# Mutating a minibinder against a GrpB domain

An isoleucine sits among charged and polar side chains on one helix of this target, a GrpB domain from Roseobacteraceae (a predicted nucleotidyltransferase of the UPF0157 family). The site also takes in a neighboring strand and nearby helices and loops. The binder is an 86-residue miniprotein.

Target sequence: MIEIAPHAPDWAWLADLEADRWISAPGEAVKAVHHIGSTAVPNLGARPVIDLLIEVSSTVDPDSLRSAAEALGYRWLGAKGQAHSRYCRREGEPAVHARIWARGAPEIRRHLAFRDALEADPLLAAGFEARKRHCASLHLEDTDAYDRCKSAWIETVEAKALKEAPR

Starting binder sequence: MSLEDFRPYGHKALDVDGKPVKVNMLLAKLDKGIYIGMLKFKEEEDFENIDEEHLKKALKEEGFEVLEMKKDEENKVIYATLRKLR

All structures and effects on binding here come from computed models of the complex, not from experiments. Each variant is compared with the parent, the best design up to that point.

## Helix 2 and the first two strands

Problem: What does E62->R do in the binder's second helix?

Solution: Predicted affinity falls. E62 forms a salt bridge with target R103, and with arginine the model finds no reliable placement for the binder. An attraction has probably become a repulsion.

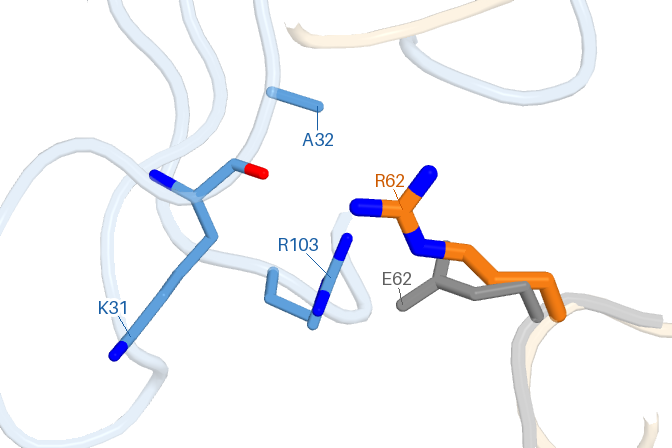
E62->R overlaid on the parent's pose, with the old side chain gray, the new one orange, and target K31, A32 and R103 blue. Here and below, any dashes link polar atoms that lie close in one sampled model; the text follows the consensus of the predictions, so the two can differ.

Problem: How does E62->Q fare at the same position?

Solution: This variant is also less likely to bind, by the model, and its pose is uncertain. Glutamine keeps glutamate's shape but cannot form the salt bridge with target R103, which suggests that the negative charge itself matters.

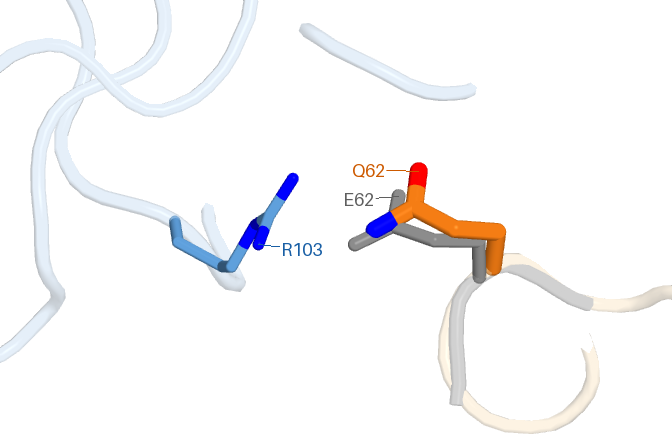
E62->Q overlaid on the parent's pose, beside target R103.

Problem: What follows from K22->E on the binder's second strand?

Solution: Predicted affinity drops. K22 lies against target I23 and hydrogen-bonds to its backbone, whereas the variant has no dependable pose. Glutamate is shorter and cannot donate a hydrogen bond to a backbone carbonyl.

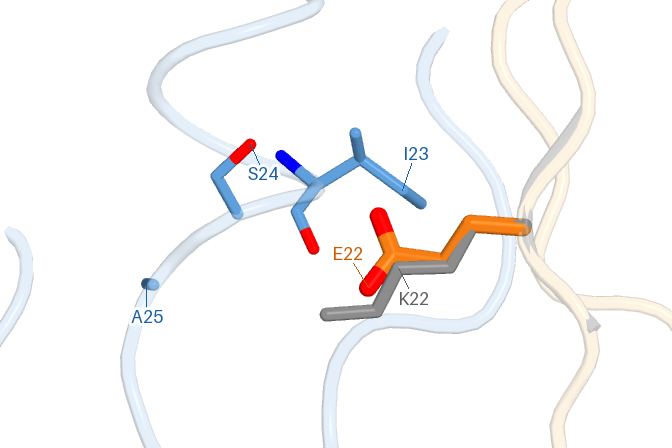
K22->E overlaid on the parent's pose, near target I23, S24 and A25.

Problem: What about K22->M?

Solution: By the model, binding becomes less likely, and the complex is again unresolved. Methionine could mimic lysine's nonpolar stem against target I23 but lacks its amino group. Both mutations here thus point to a need for the charged, hydrogen-bonding tip.

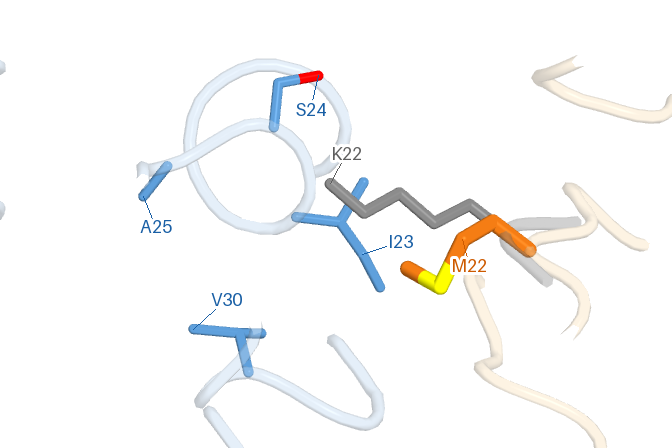
K22->M with target I23, S24, A25 and V30.

Problem: What is the effect of A13->P on the binder's first strand?

Solution: Predicted affinity goes down, with no trustworthy pose. A13 rests on target K31 and pairs with it backbone to backbone. Proline has no amide hydrogen and fits poorly in strands, so it probably disrupts this pairing.

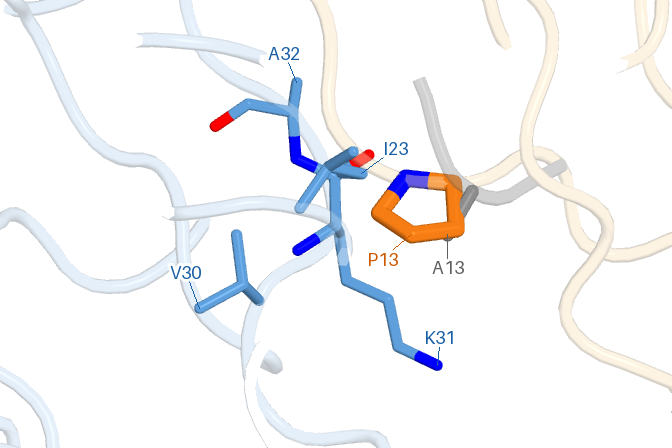
A13->P overlaid on the parent's pose, near target I23, V30, K31 and A32.

Problem: What happens with H11->Y, on the same strand?

Solution: The variant is less likely to bind, by the model, which cannot place it with confidence. H11 nestles against target A19, D20 and I23, hydrogen-bonds to the side chain and backbone of D16, and pairs its own backbone with V33. Tyrosine may be too long for this spot, and it lacks histidine's ring nitrogens.

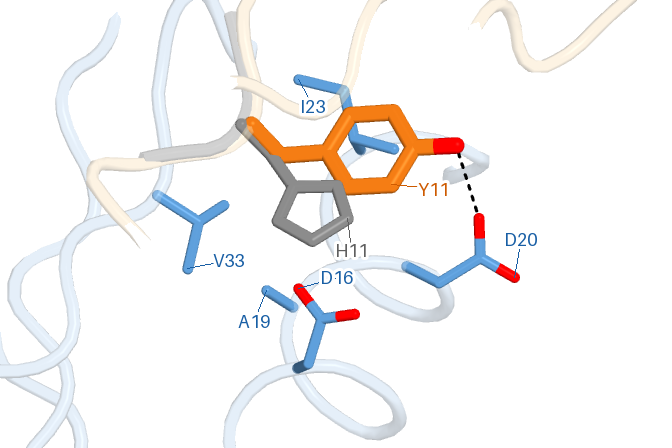
H11->Y among target D16, A19, D20, I23 and V33.

## The tail, the first strand and a loop

Problem: How does R86->Q, at the binder's C-terminus, compare?

Solution: Predicted affinity is essentially unchanged, and the parent stays. R86 leans on target R167, while glutamine only grazes P166 and R167. Elsewhere, binder P8 gains contact with target W13, and binder Y9 loses a backbone hydrogen bond to target R115. The terminal arginine appears dispensable.

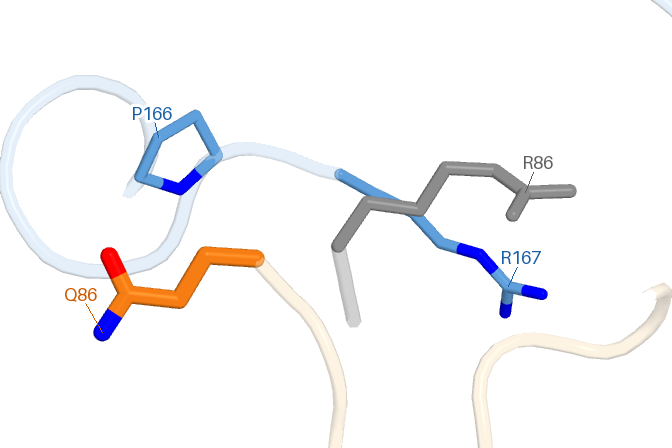
R86->Q beside target P166 and R167.

Problem: What comes of G10->F on the binder's first strand?

Solution: Predicted affinity falls, and no convincing pose emerges. G10 only brushes target V33 and H34, so lost contacts explain little. A bulky ring may crowd the paired strands, or the backbone may need glycine's flexibility.

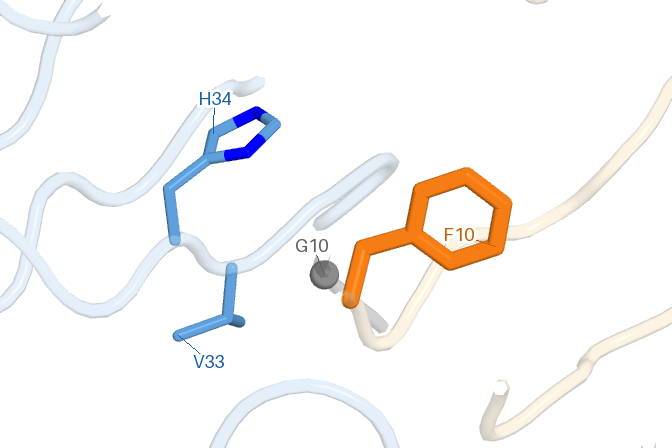
G10->F near target V33 and H34.

Problem: What does L85->M do in the binder's tail?

Solution: The variant is about as likely to bind as the parent, by the model, and is not kept. Either side chain only skims target P166 and R167, so the swap has little to act on. The salt bridge from binder K84 to target D116 disappears with no evident net cost.

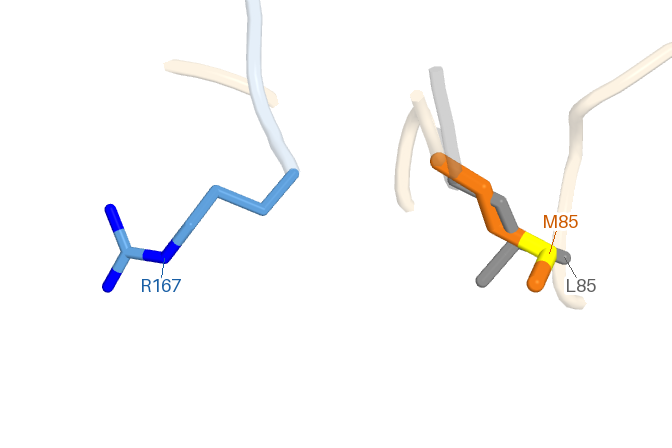
L85->M beside target R167.

Problem: How does G33->N fare in a binder loop?

Solution: Predicted affinity rises, and this variant becomes the parent. Glycine has no stable contact, whereas asparagine reaches target P166. Binder K84 also settles on P166, and binder R7 gains packing and a salt bridge with target E119. Binder H11 loses its packing on target I23 and its bond to the D16 backbone. The added contacts plausibly outweigh these losses.

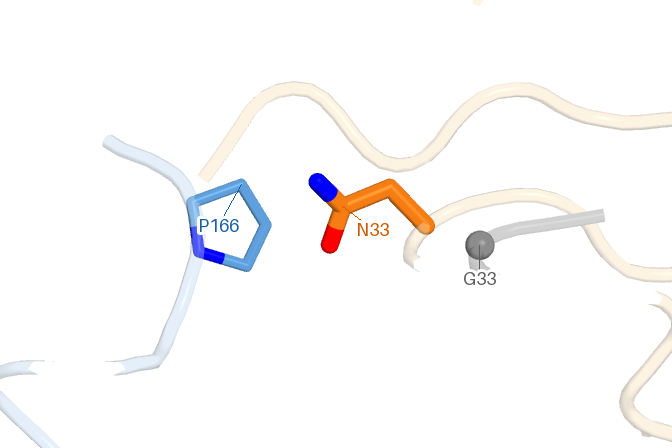
G33->N beside target P166.

## The central strands and the edge of the site

Problem: What is the result of N24->K on the binder's second strand?

Solution: Predicted affinity rises sharply, and the mutation is carried forward alongside G33->N. Asparagine hydrogen-bonds to target D16, while lysine both lies against that aspartate and forms a salt bridge with it. Replacing a neutral partner with a long, positive one likely explains the gain.

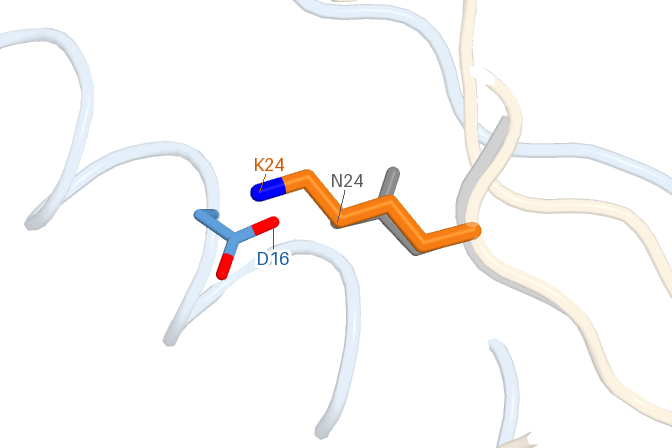
N24->K facing target D16.

Problem: How does P8->F affect the binder's first strand?

Solution: By the model, the variant is less likely to bind. Proline hardly reaches target R115 and E119, while phenylalanine packs against D16, A19 and H35. Binder Y9 gains packing on target R115, and binder H11 regains its bond to the D16 backbone. However, binder K22 and R86 lose their packing on target I23 and R167, respectively. The contacts do not clearly explain the decline, though proline may help shape the strand.

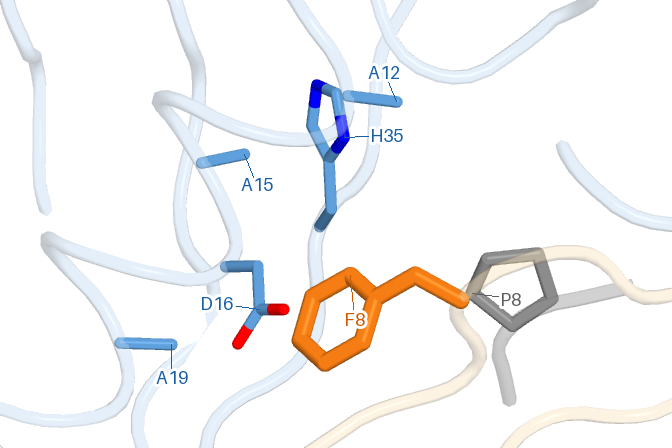
P8->F with target A12, A15, D16, A19 and H35.

Problem: What about Y9->I, one position along?

Solution: Predicted affinity falls steeply. In this parent, Y9 lies against target H34 and makes backbone hydrogen bonds to H34 and R115. Isoleucine only grazes these and nearby V33 and H35. Binder R7 leaves target P42 and approaches the like-charged R115, although binder H11 regains its bond to the target's D16 backbone. The aromatic ring seems to hold this stretch in place.

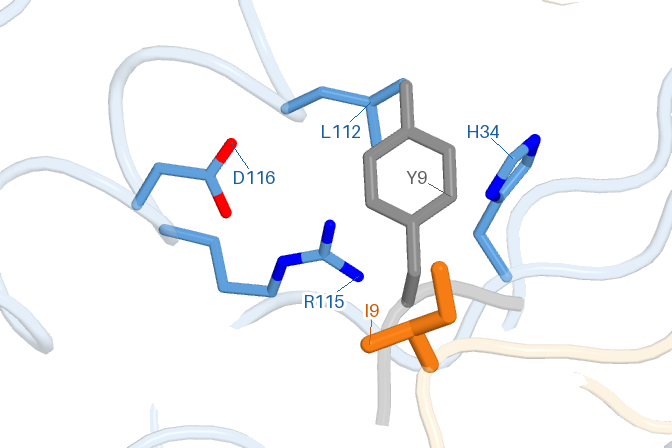
Y9->I with target H34, L112, R115 and D116.

Problem: What does K12->L do on the same strand?

Solution: The variant is more likely to bind, by the model, and becomes the new parent. K12 sits close to target R103, positive beside positive, whereas leucine packs against target A32. Relief of repulsion and the new nonpolar contact may both contribute.

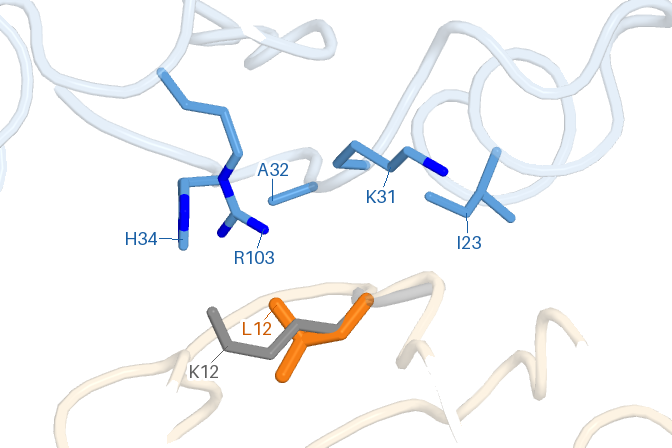
K12->L with target I23, K31, A32, H34 and R103.

Problem: How does R7->K, at the start of that strand, compare?

Solution: Predicted affinity declines, so arginine stays. R7 rests on target P42, while lysine loses that contact and only brushes E119. Since the charge is unchanged, arginine's reach and flat guanidinium group are probably what count.

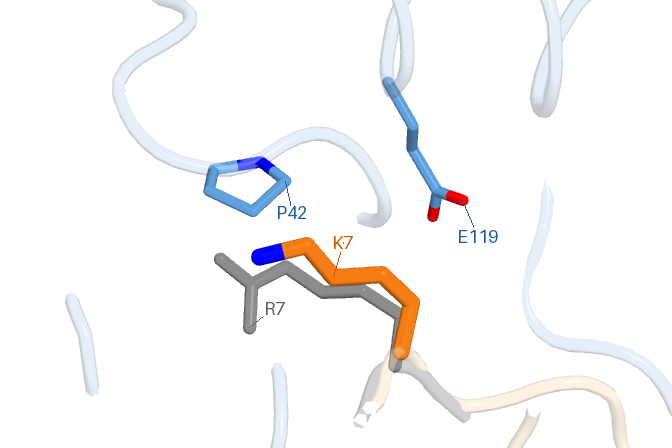
R7->K near target P42 and E119.

Problem: What follows from K32->N in a binder loop?

Solution: Predicted affinity holds about level, and the mutation is not kept. K32 is only marginally in touch with target E164, and asparagine makes no lasting contact, so there is apparently little to lose.

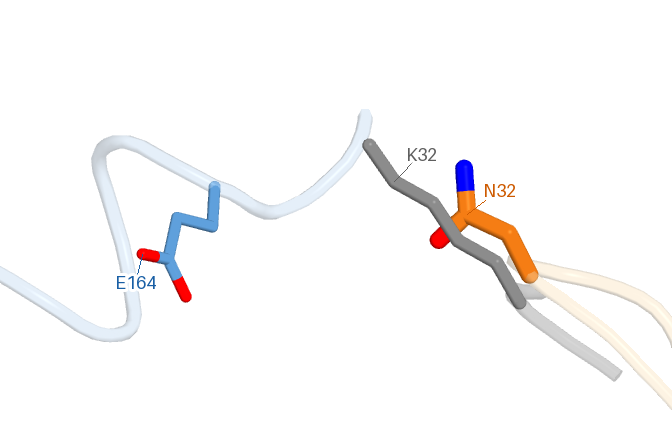
K32->N near target E164.

## The interface as a whole

The best design is G33->N + N24->K + K12->L. Its predicted affinity is far above that of the starting binder, and its interface is modelled with confidence.

Final binder sequence: MSLEDFRPYGHLALDVDGKPVKVKMLLAKLDKNIYIGMLKFKEEEDFENIDEEHLKKALKEEGFEVLEMKKDEENKVIYATLRKLR

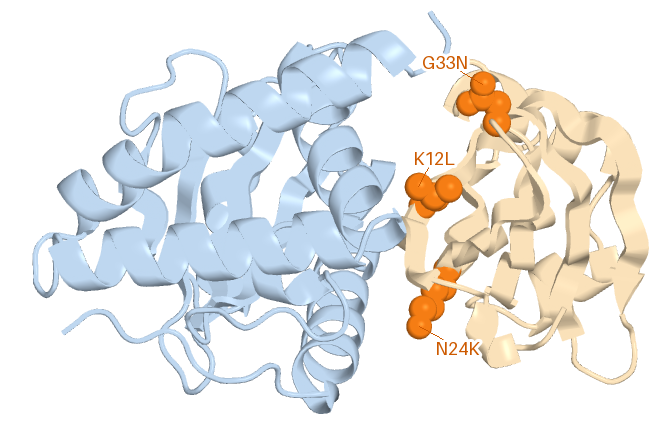
The final complex, with the target pale blue, the binder pale orange, and the side chains that differ from the start as orange spheres.

The predictions favor a binder whose first strand pairs with the target's, through the backbones of binder H11 and A13 against target V33 and K31. Along that strand they favor arginine at 7 for target P42, proline at 8, tyrosine at 9 for target H34, glycine at 10, histidine at 11 against the target helix, and a nonpolar leucine at 12 for target A32.

Around the strand, they favor complementary charges and hydrogen bonds. Lysine at binder position 24 meets target D16 and gives the largest predicted gain. Lysine at 22 bonds to the backbone of target I23, and glutamate at 62 pairs with target R103. Binder K42 and K84 form salt bridges with target D20 and D116, though neither is mutated here. At the edge, asparagine at 33 adds contact with target P166, while positions 32, 85 and 86 tolerate the mutations tried.

The models argue against positive charge near target R103, proline at binder position 13, and bulky rings at 8, 10 or 11. They also disfavor giving up the ring at 9, the arginine at 7, or the charges at 22 and 62.